Working a zinc-ribbon surface with an antibody Fv, one variant at a time

The target is a zinc-ribbon motif protein, and the binder is an antibody Fv, a heavy-chain variable domain paired with a light-chain one.

Target sequence: MAKPNKKGPTKTVDVLCAGCKTQLFKYRKGGKGALVKCFKERITKDFTNEPCICPQCKVQFARDTLVRGTPAYKMIGGKVTAK

Starting binder, heavy and light chains: VH: EVQLQQSGPELVKPGASVKMSCKASGYIDRRLYIHWVKQKPGQGLEWIGYINPYNGYTKYNEKFKGKATLTSDKSSSTAYMELSSLTSEDSAVYYCARGLNMDYWGQGTLVTVSA VL: DIVMTQSPATLSVTPGDRVSLSCRASQSVNELLHWYRQKSHESPRLLIKYADELASGIPSRFSGSGSGSDFTLSINSVEPEDVGVYYCQNTDPGLYTFGSGTKLEIK

Every structure here is a computed model, and every verdict on binding comes from how a structure prediction model judged the interface; nothing was measured. Residues are numbered sequentially along each chain as shown.

Zinc ribbons are small folds in which cysteines typically hold a zinc ion, and two of this target's cysteines, Cys54 and Cys57, lie at the site. Most of the surface is loop: Asn49 to Ile53 on one side, Lys58 to Gln60 in the middle, and Ile76 to Lys79 beyond. Arg63 sits on a strand. The site mixes positive charge (Lys58, Arg63, Lys79), one acid (Glu50) and greasy patches (Ile53, Ile76).

In the starting model, the heavy chain covers the Asn49 to Ile53 loop. Arg31 hydrogen-bonds to the backbone of Asn49, Tyr33 and Asn52 meet Glu50, Tyr57 lies on Lys58, and Leu100 rests on Ile53. The light chain takes the other side. Glu31 and Glu53 form salt bridges with Arg63, Asp92 forms one with Lys79, Tyr50 reaches Gln60 and Arg63, and Leu32 covers Gln60 and Ile76. Each variant below was built on the current lead, which at first is this starting design.

The first variant changed light-chain glycine 94 to leucine. This residue is in the third light-chain loop, where the glycine made only slight contact with the target's Lys58 and Val59. The variant came out level with the current lead in the prediction, so the lead stayed as it was. The leucine held no steady contact with the target, which may be why the added bulk changed so little.

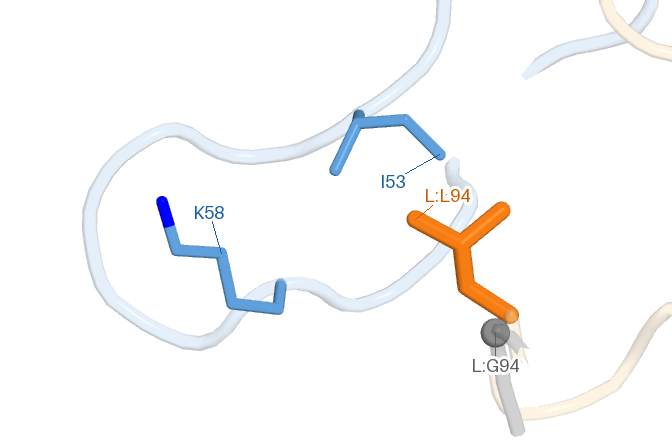
Light-chain glycine 94 to leucine, with the old binder (gray side chain) laid onto the new pose (orange side chain) and target residues Ile53 and Lys58 in blue. Only one of the repeated predictions is pictured each time, with dashes for its possible hydrogen bonds; the text counts only contacts that most of the models share.

Next came heavy-chain leucine 100 to methionine, in the third heavy-chain loop. Leu100 sat against the target's Ile53, one greasy side chain on another. By the model, the variant was far less likely to bind, and it was set aside. The predicted complex was too uncertain for its new contacts to be read. Methionine is also hydrophobic, so loss of greasiness is a poor explanation; the spot may depend on leucine's particular shape.

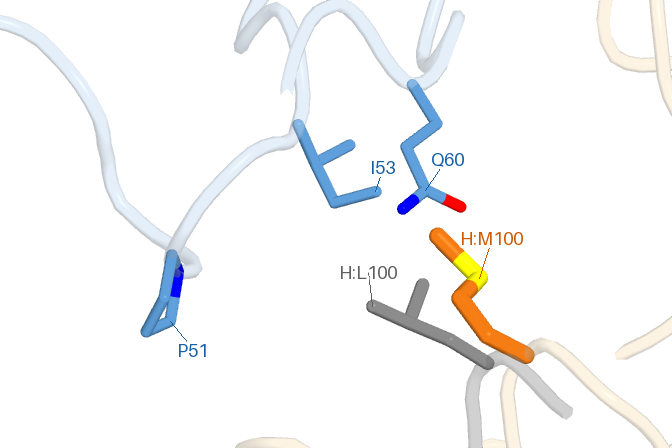
Heavy-chain leucine 100 to methionine, with target residues Pro51, Ile53 and Gln60.

The following variant carried heavy-chain tyrosine 57 to methionine. Tyr57, in the second heavy-chain loop, lay against the target's Lys58. The variant ranked better than the starting design and became the current lead. Yet methionine made only slight contact with Lys58, less than the tyrosine had. The contacts therefore don't account for the gain, though a flexible, uncharged side chain is at least compatible with a lysine neighbor.

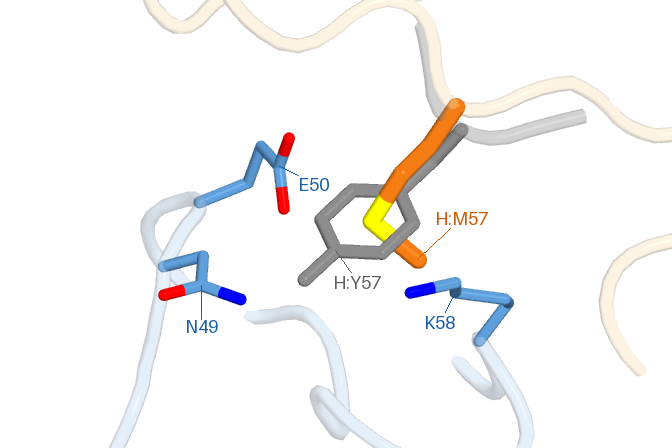
Heavy-chain tyrosine 57 to methionine, with target residues Asn49, Glu50 and Lys58.

Attention then moved to the light chain, with tyrosine 50 to phenylalanine in its second loop. Tyr50 did two jobs: it hydrogen-bonded to the target's Gln60 and lay against Arg63. The variant was a far poorer predicted binder, and the lead did not change. No trustworthy arrangement of the complex emerged. Phenylalanine keeps the aromatic ring but lacks the hydroxyl, so the likely cost is the polar link to Gln60.

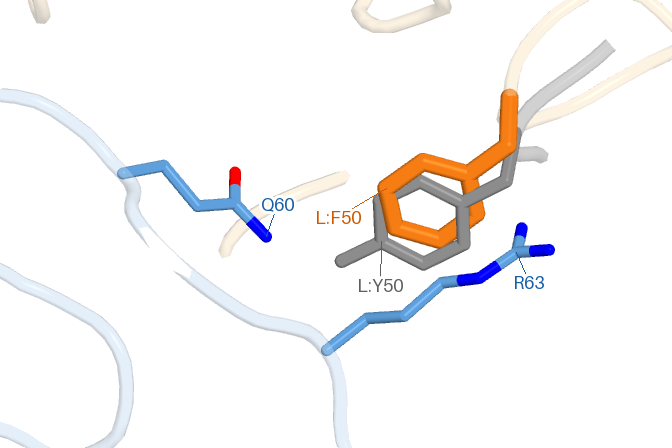
Light-chain tyrosine 50 to phenylalanine, with target residues Gln60 and Arg63.

Another variant combined three mutations: heavy-chain methionine 57 back to tyrosine, light-chain aspartate 92 to asparagine, and light-chain leucine 95 to serine. Met57 made slight contact with the target's Lys58, Asp92 formed a salt bridge with Lys79, and Leu95 had no steady contact. Together they fell far behind the current lead in the prediction, and none was kept. The model gave no reliable pose. Asparagine has no charge to pair with Lys79, which could have hurt, but this variant cannot separate the three effects.

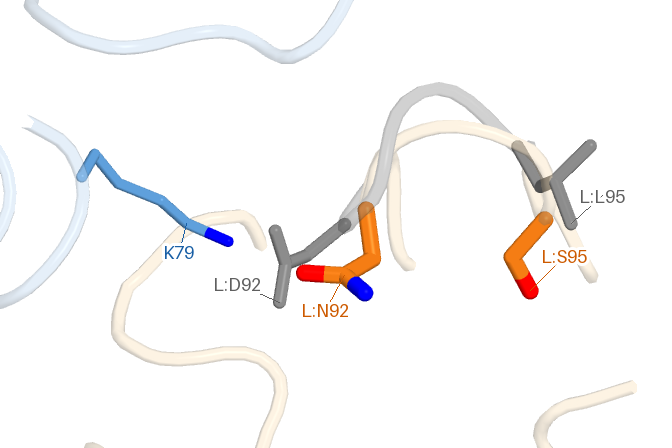
Light-chain aspartate 92 to asparagine and leucine 95 to serine, with the variant laid onto the earlier design's pose and target residue Lys79 shown.

Light-chain tyrosine 50 came up again, this time as glutamine. As before, the tyrosine was hydrogen-bonded to the target's Gln60 and lying on Arg63. The variant ranked far lower than the current lead, which was retained, and again its binding pose could not be trusted. Glutamine can still hydrogen-bond but has no aromatic ring. Set beside the phenylalanine result, this suggests that the position needs both the ring and the polar group.

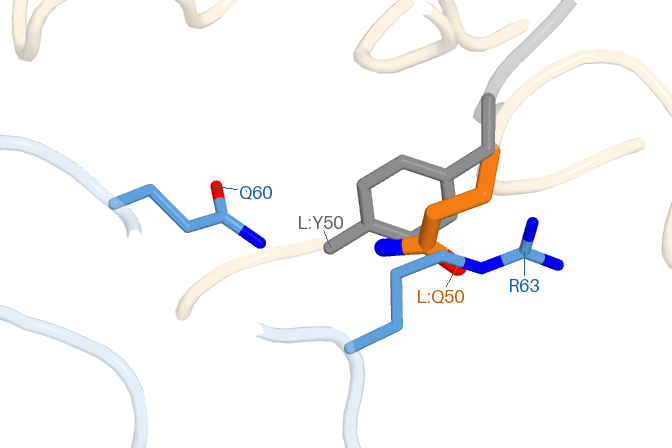
Light-chain tyrosine 50 to glutamine, with target residues Gln60 and Arg63.

In the first heavy-chain loop, tyrosine 33 became glutamate. Tyr33 lay against the target's Glu50. The variant came out behind in the prediction, and the tyrosine stayed. The new glutamate sat close to Glu50, placing two negative charges side by side. Their repulsion is the probable reason.

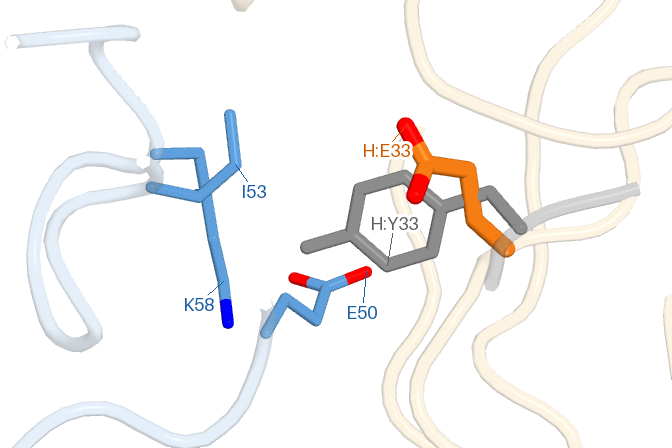
Heavy-chain tyrosine 33 to glutamate, with target residues Glu50, Ile53 and Lys58.

The next variant had three heavy-chain mutations: leucine 32 to histidine, tyrosine 33 to leucine, and asparagine 52 to serine. Leu32 had no steady contact, while Tyr33 lay on the target's Glu50 and Asn52 hydrogen-bonded to it. This variant was a better predicted binder, and all three mutations were carried forward. Leu33 now touched both Glu50 and Ile53, and its backbone hydrogen-bonded to Glu50. His32 and Ser52 made only slight contact with Glu50, and the binder's Lys59 came to rest against the target's Lys58. The new greasy contact with Ile53 may have helped, but the mutations arrived together and none can claim the gain.

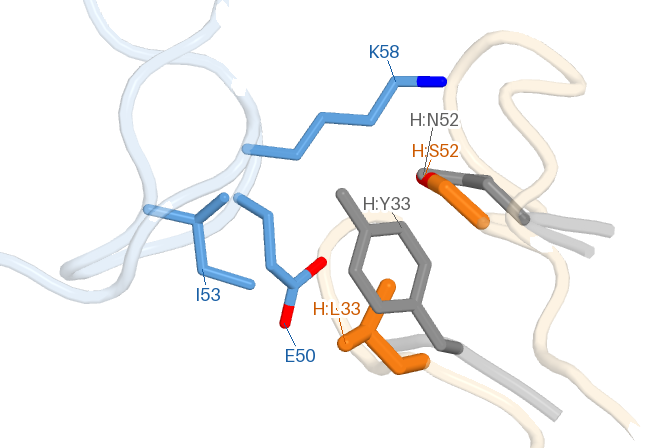
Heavy-chain tyrosine 33 to leucine and asparagine 52 to serine, with target residues Glu50, Ile53 and Lys58.

Heavy-chain leucine 33 was then changed to threonine. The leucine was touching the target's Glu50 and Ile53, with its backbone bonded to Glu50. By the model, the threonine variant was far less likely to bind, so the leucine remained. Threonine still met Glu50 but lost both the Ile53 contact and the backbone hydrogen bond. A smaller, more polar side chain probably offers Ile53 too little greasy surface.

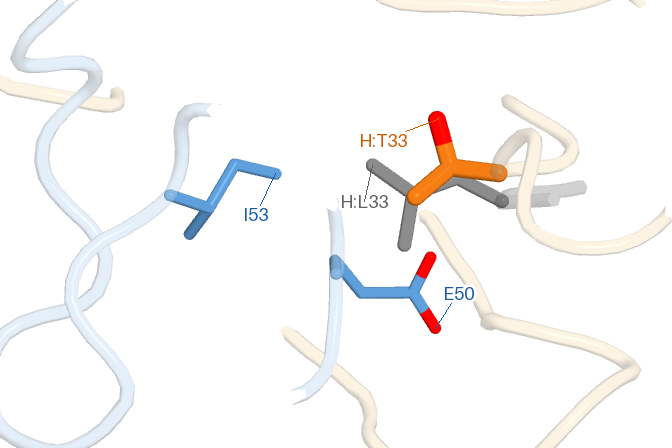
Heavy-chain leucine 33 to threonine, with target residues Glu50 and Ile53.

In the second heavy-chain loop, threonine 58 became tyrosine. The threonine's backbone hydrogen-bonded to the target's Lys58. The variant ranked higher and became the current lead. Tyr58 itself made only slight contact with Lys58, and the backbone bond was gone. Its neighbor Met57, however, now lay against Ile53. The benefit may therefore be indirect, with the larger residue favoring a better placement of Met57.

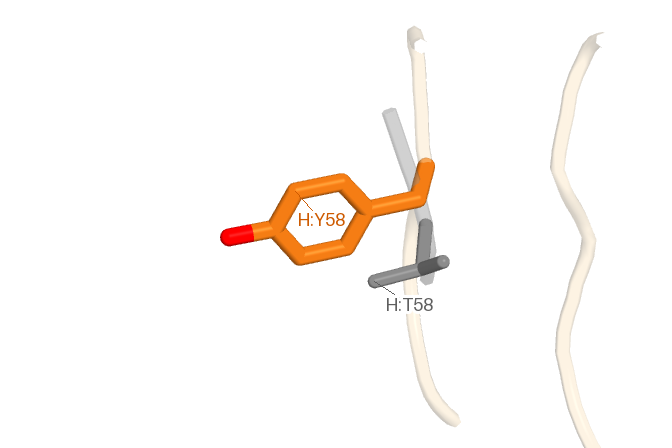
Heavy-chain threonine 58 to tyrosine, with no target residue close enough to be drawn.

A light-chain variant brought together leucine 32 to isoleucine, tyrosine 50 to threonine, and glycine 94 to histidine. Leu32 covered the target's Gln60 and Ile76, Tyr50 held Gln60 and Arg63, and Gly94 only grazed Lys58 and Val59. The combination ranked far worse than the current lead, and all three mutations were dropped. Its pose was too uncertain to interpret. Threonine lacks tyrosine's ring, a plausible cause given the earlier results at position 50, but the other two mutations may have contributed.

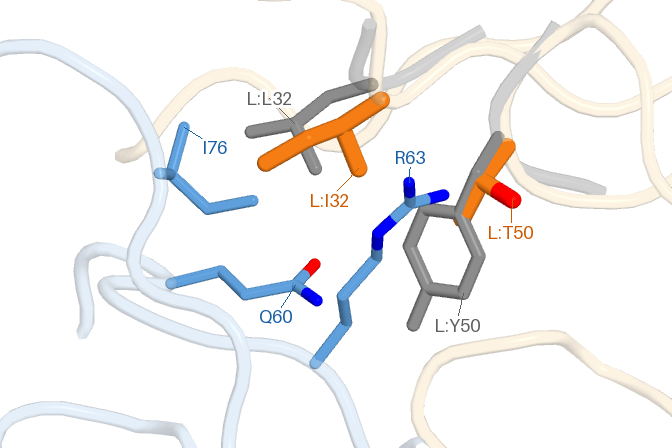
Light-chain leucine 32 to isoleucine and tyrosine 50 to threonine, with the variant laid onto the earlier design's pose and target residues Gln60, Arg63 and Ile76 shown.

Heavy-chain methionine 57 was next returned to tyrosine, on its own. The methionine was now resting on the target's Glu50, Ile53 and Lys58. The variant was a poorer predicted binder, so methionine was kept. Tyrosine was hardly idle: it touched Asn49, Glu50 and Lys58 and hydrogen-bonded to the backbone of Cys54. What it lost was Ile53, which suggests that greasy contact there is worth more than the extra polar one.

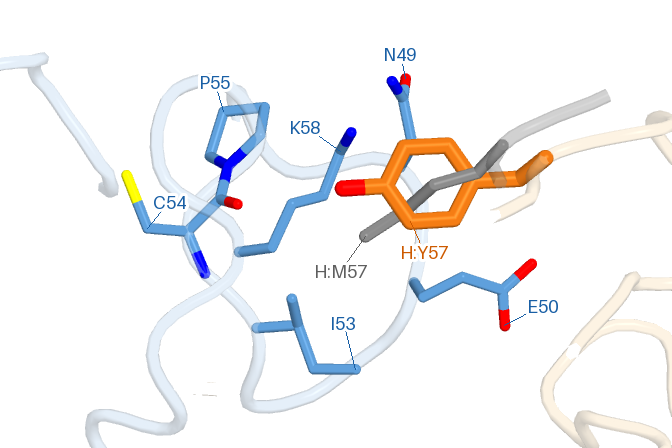
Heavy-chain methionine 57 to tyrosine, with target residues Asn49, Glu50, Ile53, Cys54, Pro55 and Lys58.

Light-chain proline 93 to glycine followed, in the third loop. The proline made slight contact with the target's Val59. The model saw no real difference from the current lead, which stayed in place. Glycine kept the same light touch on Val59, although Glu31 of the light chain no longer lay against Ile76. With so little at stake at this position, a flat result is unsurprising.

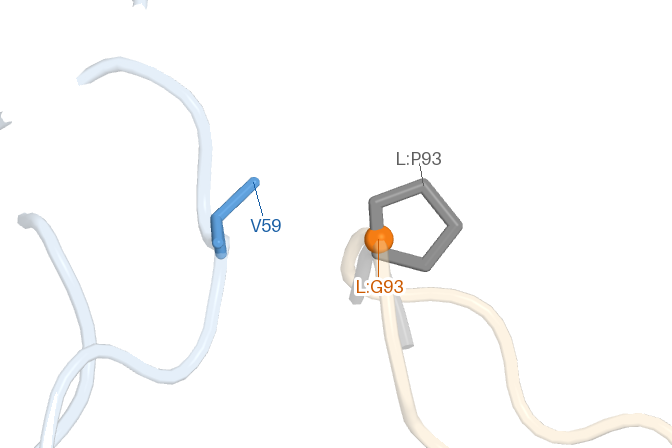
Light-chain proline 93 to glycine, with target residue Val59.

Heavy-chain isoleucine 28 was changed to threonine, near the start of the first loop. The isoleucine had no steady contact with the target. The variant was about as likely to bind as the current lead, by the model, and was not adopted. Threonine made no steady contact either, and light-chain Glu31 again lost its touch on Ile76. A residue this removed from the target probably has little direct influence.

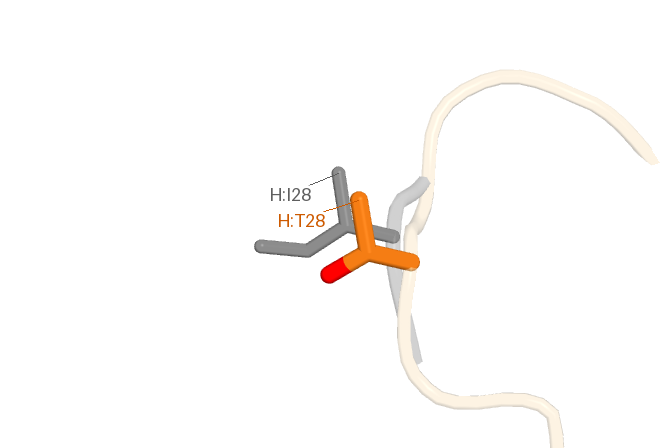
Heavy-chain isoleucine 28 to threonine, with no target residue close enough to be drawn.

Heavy-chain leucine 33 was tested once more, as alanine. In the current lead, the leucine rested on the target's Glu50. The alanine variant fell far behind in the prediction, and leucine held its place. Alanine's backbone hydrogen-bonded to Glu50, but its side chain no longer covered that residue, and Met57 lost its own contact there. Alanine is hydrophobic but small, so missing bulk is the likely fault.

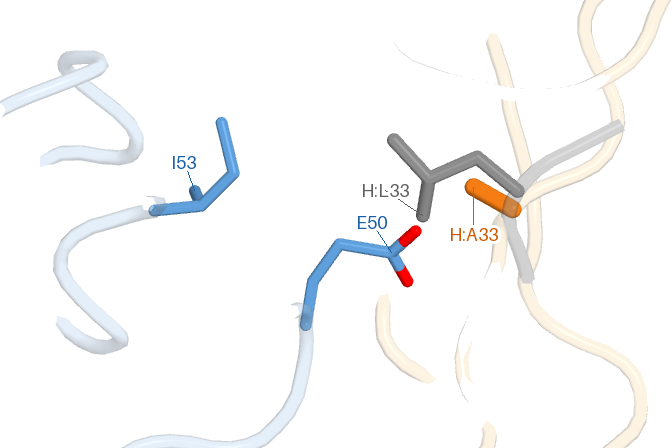
Heavy-chain leucine 33 to alanine, with target residues Glu50 and Ile53.

Another triple variant joined heavy-chain histidine 32 to leucine, heavy-chain leucine 33 to tyrosine, and light-chain proline 93 to aspartate. His32 grazed the target's Glu50, Leu33 rested on it, and Pro93 lightly touched Val59. The variant ranked far lower than the current lead and was rejected. All three new residues kept much the same contacts as the old ones. Met57 even added Asn49, and the backbone of light-chain Asp92 added a hydrogen bond to Lys79. The contacts don't explain the drop, and the blame can't be assigned to any one mutation.

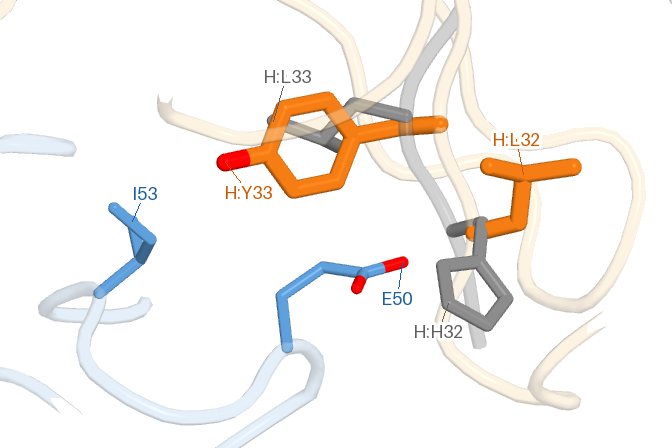
Heavy-chain histidine 32 to leucine and leucine 33 to tyrosine, with target residues Glu50 and Ile53.

The overall best is therefore the lead set by threonine 58 to tyrosine. It carries five heavy-chain mutations from the start: leucine 32 to histidine, tyrosine 33 to leucine, asparagine 52 to serine, tyrosine 57 to methionine and threonine 58 to tyrosine. The model rates it a far better predicted binder than the starting design, with a confident interface.

Final binder, heavy and light chains: VH: EVQLQQSGPELVKPGASVKMSCKASGYIDRRHLIHWVKQKPGQGLEWIGYISPYNGMYKYNEKFKGKATLTSDKSSSTAYMELSSLTSEDSAVYYCARGLNMDYWGQGTLVTVSA VL: DIVMTQSPATLSVTPGDRVSLSCRASQSVNELLHWYRQKSHESPRLLIKYADELASGIPSRFSGSGSGSDFTLSINSVEPEDVGVYYCQNTDPGLYTFGSGTKLEIK

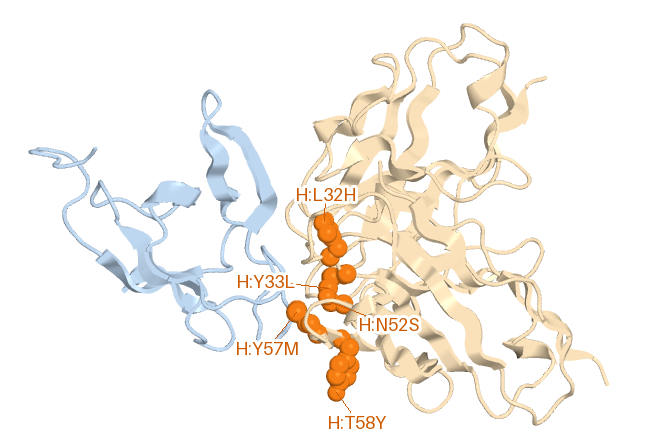
The whole final complex, with the target in pale blue, the binder in pale orange, and the side chains that differ from the start as orange spheres.

What does this target want from a binder? On the heavy-chain side, the predictions favor greasy side chains of the right size around Ile53 and Glu50. Leucine suits position 100, where even methionine was costly. At position 33 they favor leucine over threonine or alanine, and glutamate did poorly there beside Glu50; tyrosine looks weaker too, but it was only compared alongside other mutations. At position 57, methionine beat tyrosine in two backgrounds, and tyrosine at 58 seems to support it. Arg31, bonded to the backbone of Asn49, was never varied.

On the light-chain side, tyrosine 50 looks hardest to replace, since it appears to need both its ring and its hydroxyl to serve Arg63 and Gln60. Acids suit the basic residues: Glu31 pairs with Arg63 and Asp92 with Lys79, though neither pairing was tested alone. Leu32 covers Gln60 and Ile76, and its one replacement was also part of a group. Positions 93 and 94 tolerated single changes, so they offer little leverage. The predictions advise against acids near Glu50, small or polar residues facing Ile53, and any swap at light-chain 50 that gives up either half of tyrosine's chemistry.